Designing a nanobody against malonyl-CoA O-methyltransferase BioC

Target, bacterial BioC: MESYRDFARVYDEFMDQTPYDEWLLNILNIFKEYKIDKDAQVLDLGCGTGKMARKLAREGYQVTAVDNSMDMLEIAASEEDDHILYVLQDMVSLELPQQVDAAVSICDCMNYILEEEDLKEAFRRVREFLKEDGVFVFDMNSHYKYKEILACNTFAEDREDASFIWDNFYDEEERINEYQLSLFIQNEQGTYNKYEELHLQKAYEQEEVVSFLYEAGFSSVRVLDAETMDEVKEDTQRLYYIAN

Starting nanobody, numbered sequentially along the chain: QVQLQESGGGLVQAGGSLRLSCAASGRTVRLPAMGWYRQAPGKEREFVATITRIGSTNYADSVKGRFTISRDNAKNTVYLQMNSLKPEDTAVYYCAATTSRILVGAGDEETNYDYWGQGTQVTVSS

Modelled complex:
Amino acid sequence: MESYRDFARVYDEFMDQTPYDEWLLNILNIFKEYKIDKDAQVLDLGCGTGKMARKLAREGYQVTAVDNSMDMLEIAASEEDDHILYVLQDMVSLELPQQVDAAVSICDCMNYILEEEDLKEAFRRVREFLKEDGVFVFDMNSHYKYKEILACNTFAEDREDASFIWDNFYDEEERINEYQLSLFIQNEQGTYNKYEELHLQKAYEQEEVVSFLYEAGFSSVRVLDAETMDEVKEDTQRLYYIAN
Amino acid sequence: QVQLQESGGGLVQAGGSLRLSCAASGRTVRLPAMGWYRQAPGKEREFVATITRIGSTNYADSVKGRFTISRDNAKNTVYLQMNSLKPEDTAVYYCAATTSRILVGAGDEETNYDYWGQGTQVTVSS
């Protein structure tokens, strides 16, 4: 119990290099474009340790923050905020008490859905709980990133009291990337506890994702390069999808 | 450390209305969720309605459109306005609350709620 919380905290510190302030600005600009009011109800789908949920709450939104990891949610909820409701759910079976004005899902959460039918169902569920004029903003890693950048590479970092080894194994036929993480965390005795995680992510083509969103009932889909917020290129590594 | 006190129950004719109140006391700042459950004689306790601190509401299908849940966060009090009452609404109504910052599911599962009132009887005569 406590060891899982330490793991999740260290994992977050090492592995989450997300420029949250920049992404918040992008989201706010999109919300303004789609007329999402400052006190709107916002769903943060796959909220992790709550970093974006707290930023949205600080902007005045009423946030429902959903994740399927109790360990992540315990860390997220440790910082009290009356404007955030944390909920333990799987996004494929999303069930909310009422509709929201906007939904966001960041940090390639959607890539963790390995089956096409499950991704379609997640999109249908979001459409169902999103008001008619609402907007859904999410990112995904591109196929190019899995194939050409991660590309079966090993990444490692050795820090003062913790170290990690991150191995990637990409199966081009199944389009599944196996992400093996070994964390070594120093304890009070000066020795290291080893923690291992296996993560699987699916590489989806842009055209598939757009098609699934239309099937789910969205009327409009825009796709941007997440680095430039401009037109997608062949070497784009991360995509923003904006569905309305 | 949270105590819940229901009030407002009683006897009413079919088609009538009642308003239940539930006041929370003890060491609470702002309860993440409060709600109502009911138990008819010989039956399992069942979900009626919940309301979260951010204003989201949920209702059982059997009461949707007839019952309205609301809350006063300053008083830590939840209300259930029950209209168009039917004999099958006859039950002991229990107030429920959680101090947990993490809800499971849509918030209608009994296991989300740690604190329960003693109940108030609602009887709807035909």
């Amino acid at each position: 119990m406590e060891s899982y919380r330490d793991f999740a905290r260290v994992y977050d510190e090492f592995m989450d290099q997300t420029p949250y302030d920049e992404w918040l600005l992008n989201i706010l600009n999109i919300f303004k474009e789609y007329k999402i009011d400052k006190d709107a109800q916002v769903l943060d789908l796959g909220c992790g340790t709550g970093k974006m949920a707290r930023k949205l709450a600080r902007e005045g939104y009423q946030v429902t923050a959903v994740d399927n990891s109790m360990d992540m949610l315990e860390i997220a909820a440790s910082e009290e905020d009356d404007h955030i409701l944390y909920v333990l759910q799987d996004m494929v079976s999303l069930e909310l008490p009422q509709q929201v004005d906007a939904a966001v899902s960041i940090c390639d959460c959607m890539n963790y859905i390995l089956e096409e039918e499950d991704l379609k169902e997640a999109f249908r569920r979001v459409r169902e709980f999103l008001k008619e004029d609402g907007v859904f903003v999410f990112d995904m890693n591109s196929h190019y990133k899995y194939k050409e950048i991660l590309a079966c590479n090993t990444f490692a970092e050795d820090r003062e009291d913790a170290s990690f080894i991150w191995d990637n194994f990409y199966d081009e036929e199944e389009r599944i990337n196996e992400y093996q993480l070994s964390l070594f965390i120093q304890n009070e005795q000066g020795t290291y506890n080893k923690y291992e995680e296996l993560h699987l992510q699916k590489a989806y083509e842009q055209e598939e994702v757009v098609s699934f969103l239309y099937e789910a009932g969205f009327s409009s889909v825009r796709v941007l390069d997440a680095e430039t917020m401009d037109e997608v290129k062949e070497d784009t590594q991360r995509l923003y999808y904006i569905a309305n | 450390q949270v105590q819940l006190q229901e009030s407002g129950g009683g006897l009413v004719q079919a088609g009538g209305s009642l308003r239940l109140s539930c006041a929370a006391s003890g060491r609470t700042v702002r309860l993440p969720a409060m709600g109502w459950y009911r138990q008819a004689p010989g039956k399992e306790r069942e979900f009626v309605a919940t309301i979260t601190r951010i204003g989201s509401t949920n209702y059982a299908d059997s009461v949707k459109g007839r019952f309205t849940i609301s809350r006063d966060n300053a008083k830590n009090t939840v209300y259930l306005q029950m209209n168009s009452l039917k004999p099958e609404d006859t039950a002991v109504y229990y107030c429920a609350a959680t101090t947990s910052r993490i809800l499971v599911g849509a918030g209608d599962e009994e296991t989300n709620y740690d604190y329960w009132g003693q109940g108030t009887q609602v009887t709807v005569s035909s």

All structures and binding changes here are computed predictions, not measurements.

Q: Trial 1 makes the binder replacements Ser56Thr in CDR2 and Arg101Lys in CDR3. Ser56 only grazes the target, while Arg101 rests against target Ala77 and forms a salt bridge with Glu80. What verdict would you give this pair?

A: Favourable; predicted binding goes up, and the variant becomes the parent sequence. Thr56 hydrogen-bonds to target Gln41 and settles against Pro97 and Gln98, while Lys101 keeps the salt bridge. Threonine's extra methyl may improve the fit, but either replacement could be responsible.

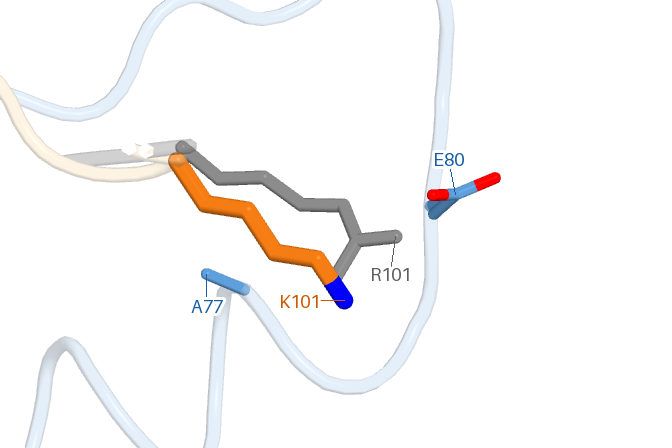
Arg101Lys beside target Ala77 and Glu80, with the old side chain gray, the new one orange and target residues blue. Each close-up shows one of several predicted models, with close polar atoms joined by dashes; the text goes by what most predictions agree on, which may be fewer bonds.

Q: Trial 2 combines Thr57Asn and Asn58Leu in CDR2. Thr57's backbone hydrogen-bonds to target Gln98, and Asn58 lies against target Pro97. Does predicted binding rise?

A: No, it stays about flat, so the parent sequence stands. Both contacts persist, which may explain the tolerance. Elsewhere, binder Arg53 gains a salt bridge to target Glu80, and binder Thr56 leaves Pro97.

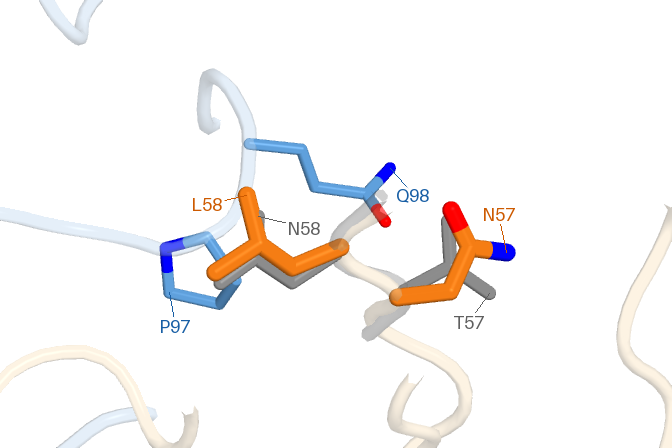
Thr57Asn and Asn58Leu beside target Pro97 and Gln98.

Q: Trial 3 makes Arg30His in CDR1, where arginine forms a salt bridge with target Asp82. Does this undermine what the parent sequence does well?

A: No, it builds on it: predicted binding improves, and His30 is carried forward. Histidine lies against Asp82 and hydrogen-bonds to it, suggesting that a shorter polar side chain suits this loop better than a long, charged one.

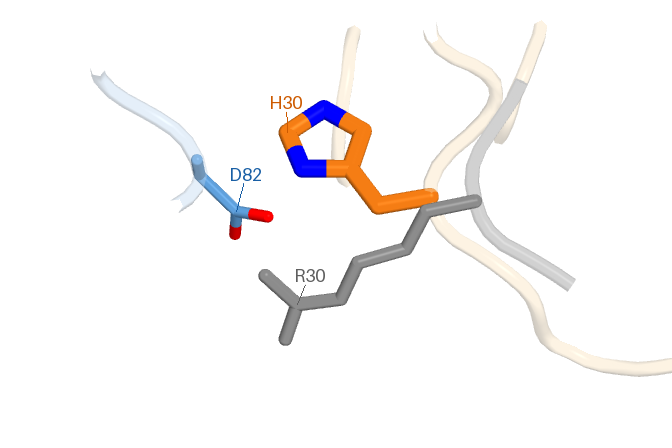
Arg30His beside target Asp82.

Q: Trial 4 pairs Gly55Arg in CDR2 with Lys101Gln. Gly55 brushes target Gln41 and Gln98, and Lys101 contacts target Ala77 and Glu80. Does the pair give better predicted affinity than the parent sequence has?

A: No, about equal affinity is expected, and neither replacement is kept. Arg55 hardly reaches Gln98, while Gln101 still meets Glu80. A positive charge at 101 may therefore be dispensable.

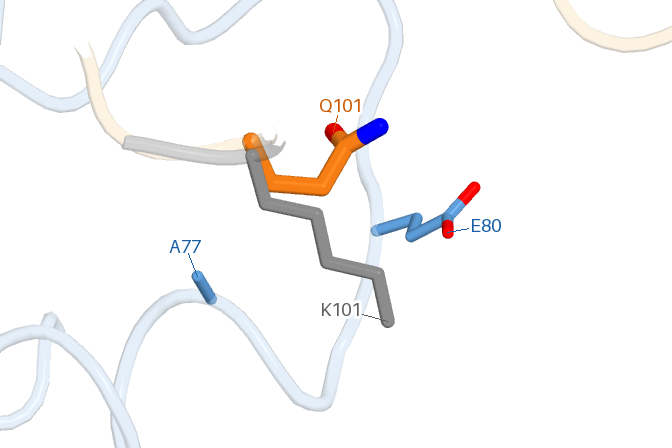
Lys101Gln beside target Ala77 and Glu80.

Q: Trial 5 makes Leu103Trp in CDR3. Leucine sits against target Leu85, and its backbone pairs with those of target strand residues Tyr86 and Leu88. Is the variant predicted to bind more strongly than the parent sequence?

A: No, far more weakly, and Leu103 stays. The variant cannot be placed reliably on the target, so its contacts are unknown. The bulky indole may leave no room for the backbone pairing.

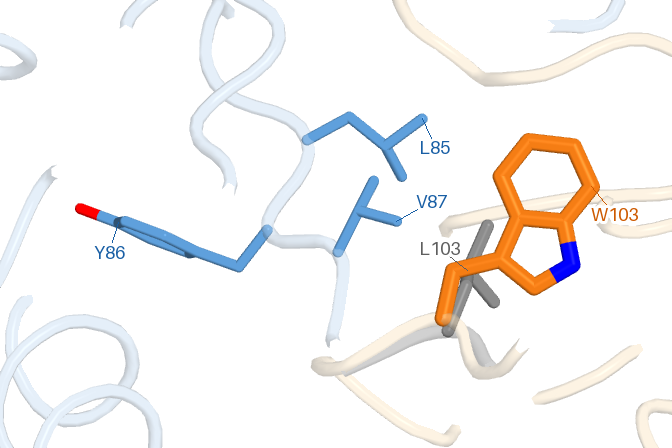
Leu103Trp with target Leu85, Tyr86 and Val87.

Q: Trial 6 makes Ala106Met in CDR3, where alanine lightly touches target Gln89, Glu95 and Pro97. What is your verdict?

A: Neutral; computed binding is essentially flat, and Ala106 remains. Methionine reaches target Val87, Leu96 and Pro97, but binder Gly105 loses its hydrogen bond to Gln89. The added nonpolar contact and the lost bond may cancel.

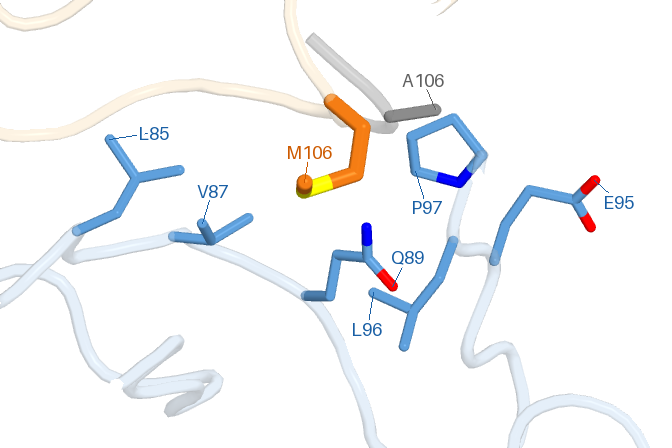
Ala106Met among target Val87, Gln89, Glu95, Leu96 and Pro97.

Q: Trial 7 makes Gly105Ala in CDR3, where the glycine backbone hydrogen-bonds to target Gln89. Does predicted binding rise?

A: No, it falls, so glycine is retained. Alanine loses that bond and only skims target Val87. Even a methyl group may crowd this spot or restrict the loop's shape.

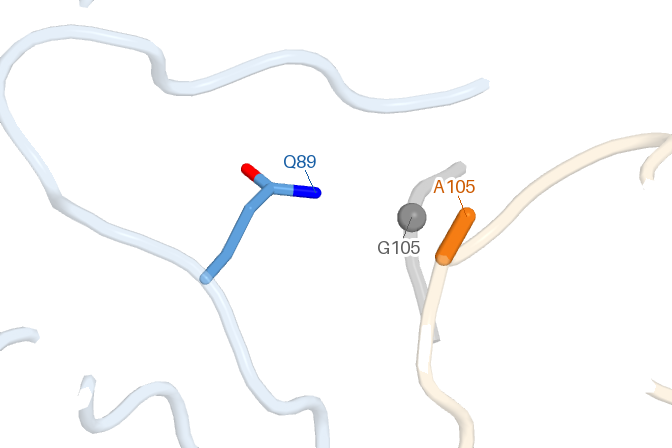
Gly105Ala beside target Gln89.

Q: Trial 8 combines Ile54Phe in CDR2 with Lys101Arg. Ile54 nestles against target Gln62, His83, Ile84 and Leu85, with a backbone hydrogen bond to Gln41. Lys101 touches target Ala77 and Glu80. Does the pair undermine the parent sequence?

A: Yes, modelled binding weakens, and both replacements are dropped. Phe54 adds contact with target Val63 but loses the Gln41 bond, and binder Thr57 loses its bond to target Gln98. Arg101 forms a salt bridge with Glu80, and CDR3 gains backbone bonds to target Tyr86 and Leu88. The aromatic ring may displace CDR2, though its effect is not isolated.

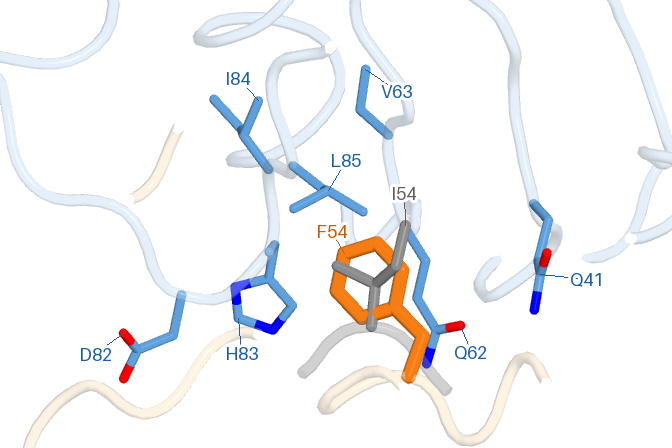
Ile54Phe among target Gln41, Gln62, Val63, His83, Ile84 and Leu85.

Q: Trial 9 makes Thr56Ser and Lys101Arg. Thr56 rests on target Pro97 and Gln98, and Lys101 on target Ala77 and Glu80. Does restoring these starting residues give better affinity than the parent sequence has?

A: No, poorer affinity is predicted, so the parent sequence holds. Ser56 makes only glancing contact, whereas Arg101 forms a salt bridge with Glu80 and a hydrogen bond to Ala77's backbone. This suggests that threonine's methyl matters, but again the two positions change together.

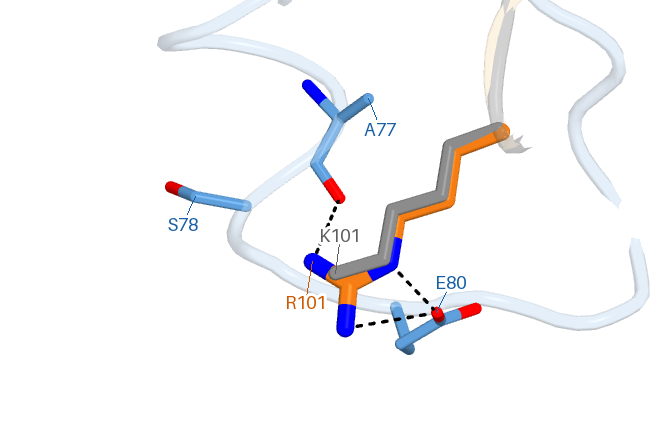
Lys101Arg beside target Ala77, Ser78 and Glu80.

Q: Trial 10 pairs His30Arg with Ile54Gly. His30 hydrogen-bonds to target Asp82, and Ile54 covers the target patch around His83 and Leu85. Is this variant a stronger binder than the parent sequence?

A: No, it is predicted to be much weaker and is set aside. Arg30 forms salt bridges with target Glu80 and Asp82, but Gly54 gives up the packing and the bond to target Gln41. Losing isoleucine's bulk is probably costly, and trial 3 suggests that arginine adds to the decline.

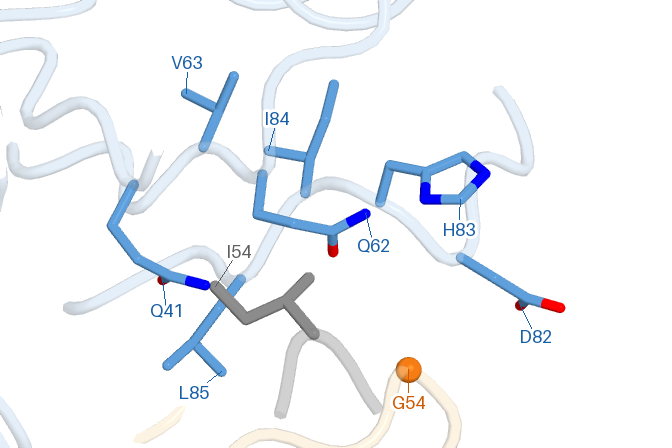
Ile54Gly among target Gln41, Gln62, His83, Ile84 and Leu85.

Q: Trial 11 combines Ile54Leu and Lys101Arg. Ile54's target partners include Gln41 and Ile84, while Lys101 meets target Ala77 and Glu80. What verdict would you give?

A: Unfavourable; predicted binding drops sharply, and neither is adopted. Leu54 loses the Gln41 bond and the Ile84 contact, and binder Arg53 loses its bond to Ile84's backbone. Arg101 again pairs with Glu80. Isoleucine's branching near the backbone may matter as well as its size, although Arg101 could share the blame.

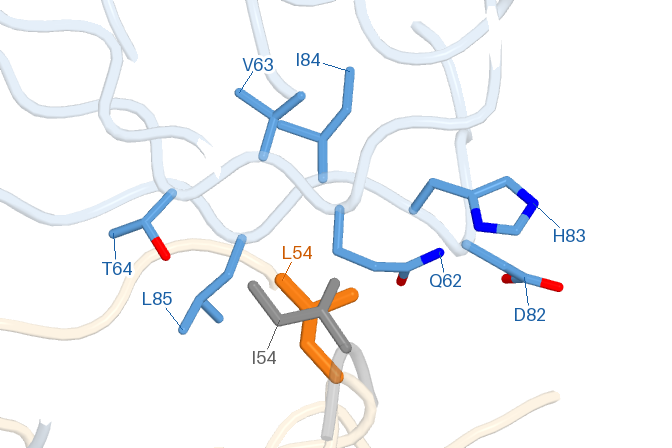
Ile54Leu among target Gln62, His83, Ile84 and Leu85.

Q: Trial 12 makes Thr52Tyr and Arg53Asn in CDR2. Thr52 touches target Leu85. Arg53 forms a salt bridge with target Glu80, lies against Asp82 and hydrogen-bonds to Ile84's backbone. Does predicted binding rise?

A: Yes, it rises, and this becomes the parent sequence. Tyr52 spans target Leu85 and Pro97, while Asn53 forgoes the salt bridge and bonds to the backbones of Asp82 and Ile84. Broader nonpolar coverage and compact hydrogen bonding could each contribute.

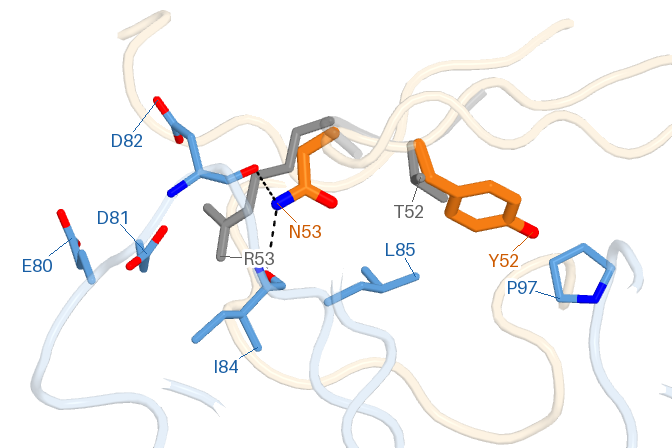
Thr52Tyr and Arg53Asn with target Glu80, Asp82, Ile84, Leu85 and Pro97.

Q: Trial 13 makes Tyr52Gly, where tyrosine contacts target Leu85 and Pro97. Does this undermine what the parent sequence does well?

A: Yes, computed binding is far weaker, so Tyr52 stays. Glycine holds no lasting contact with the target. Exposing that nonpolar patch, and perhaps loosening CDR2, probably explains the loss.

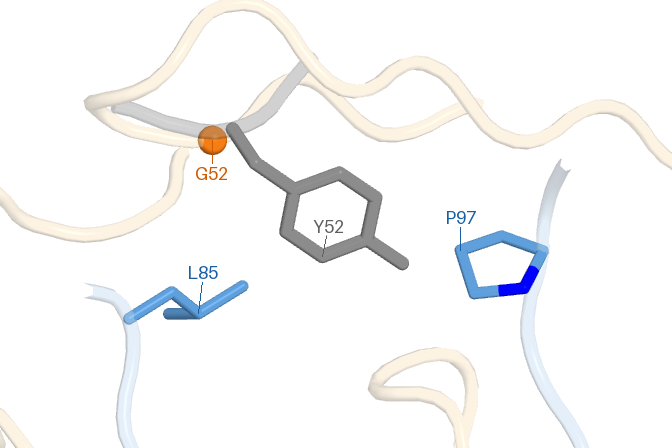
Tyr52Gly beside target Leu85 and Pro97.

Q: Trial 14 makes His30Ser, where histidine leans on target Asp82 and hydrogen-bonds to it. Does this give better predicted affinity than the parent sequence has?

A: No, about equal, and His30 is retained. Serine keeps the hydrogen bond without the packing, suggesting that the ring is not essential.

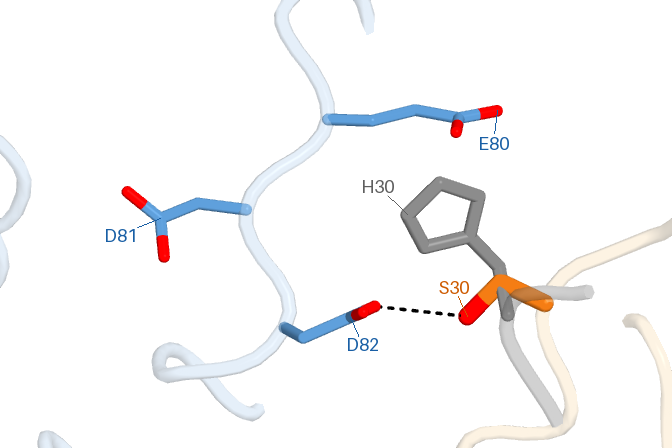
His30Ser beside target Glu80, Asp81 and Asp82.

The best design comes from trial 12 and carries Arg30His, Thr52Tyr, Arg53Asn, Ser56Thr and Arg101Lys. It is predicted to bind far better than the starting nanobody, with moderate confidence in the modelled interface.

Final sequence: QVQLQESGGGLVQAGGSLRLSCAASGRTVHLPAMGWYRQAPGKEREFVATIYNIGTTNYADSVKGRFTISRDNAKNTVYLQMNSLKPEDTAVYYCAATTSKILVGAGDEETNYDYWGQGTQVTVSS

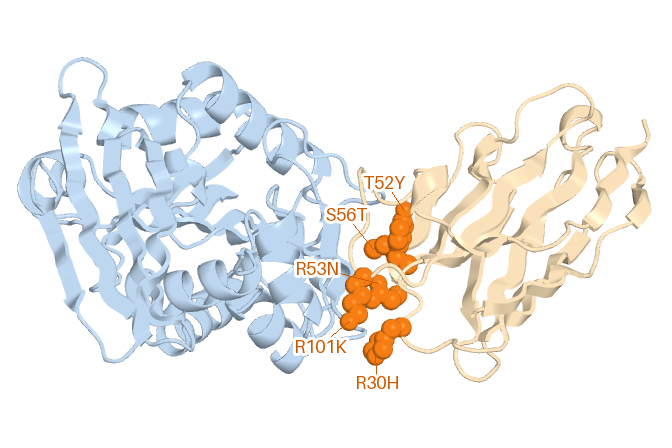
The final complex, with the target pale blue, the binder pale orange and side chains that differ from the start as orange spheres.

The predictions favour a binder that surrounds target Leu85 with well-fitted hydrophobic side chains: Tyr52, Ile54 and Leu103, whose backbone also pairs with the target strand. Binder Ile102, never varied, covers the target helix at Met70, Leu73, Glu74 and Ala77.

Around this core, they favour histidine or serine over arginine at binder position 30, and glycine over alanine at 105. Asn53, Thr56 and Lys101, like Tyr52, improve predicted binding as members of pairs. Positions 55, 57, 58 and 106 tolerate the replacements tried without benefit. The predictions argue against tryptophan at 103, glycine at 52 and probably any of the tested substitutes for Ile54, and against assuming that another salt bridge to the target's acidic loop will help.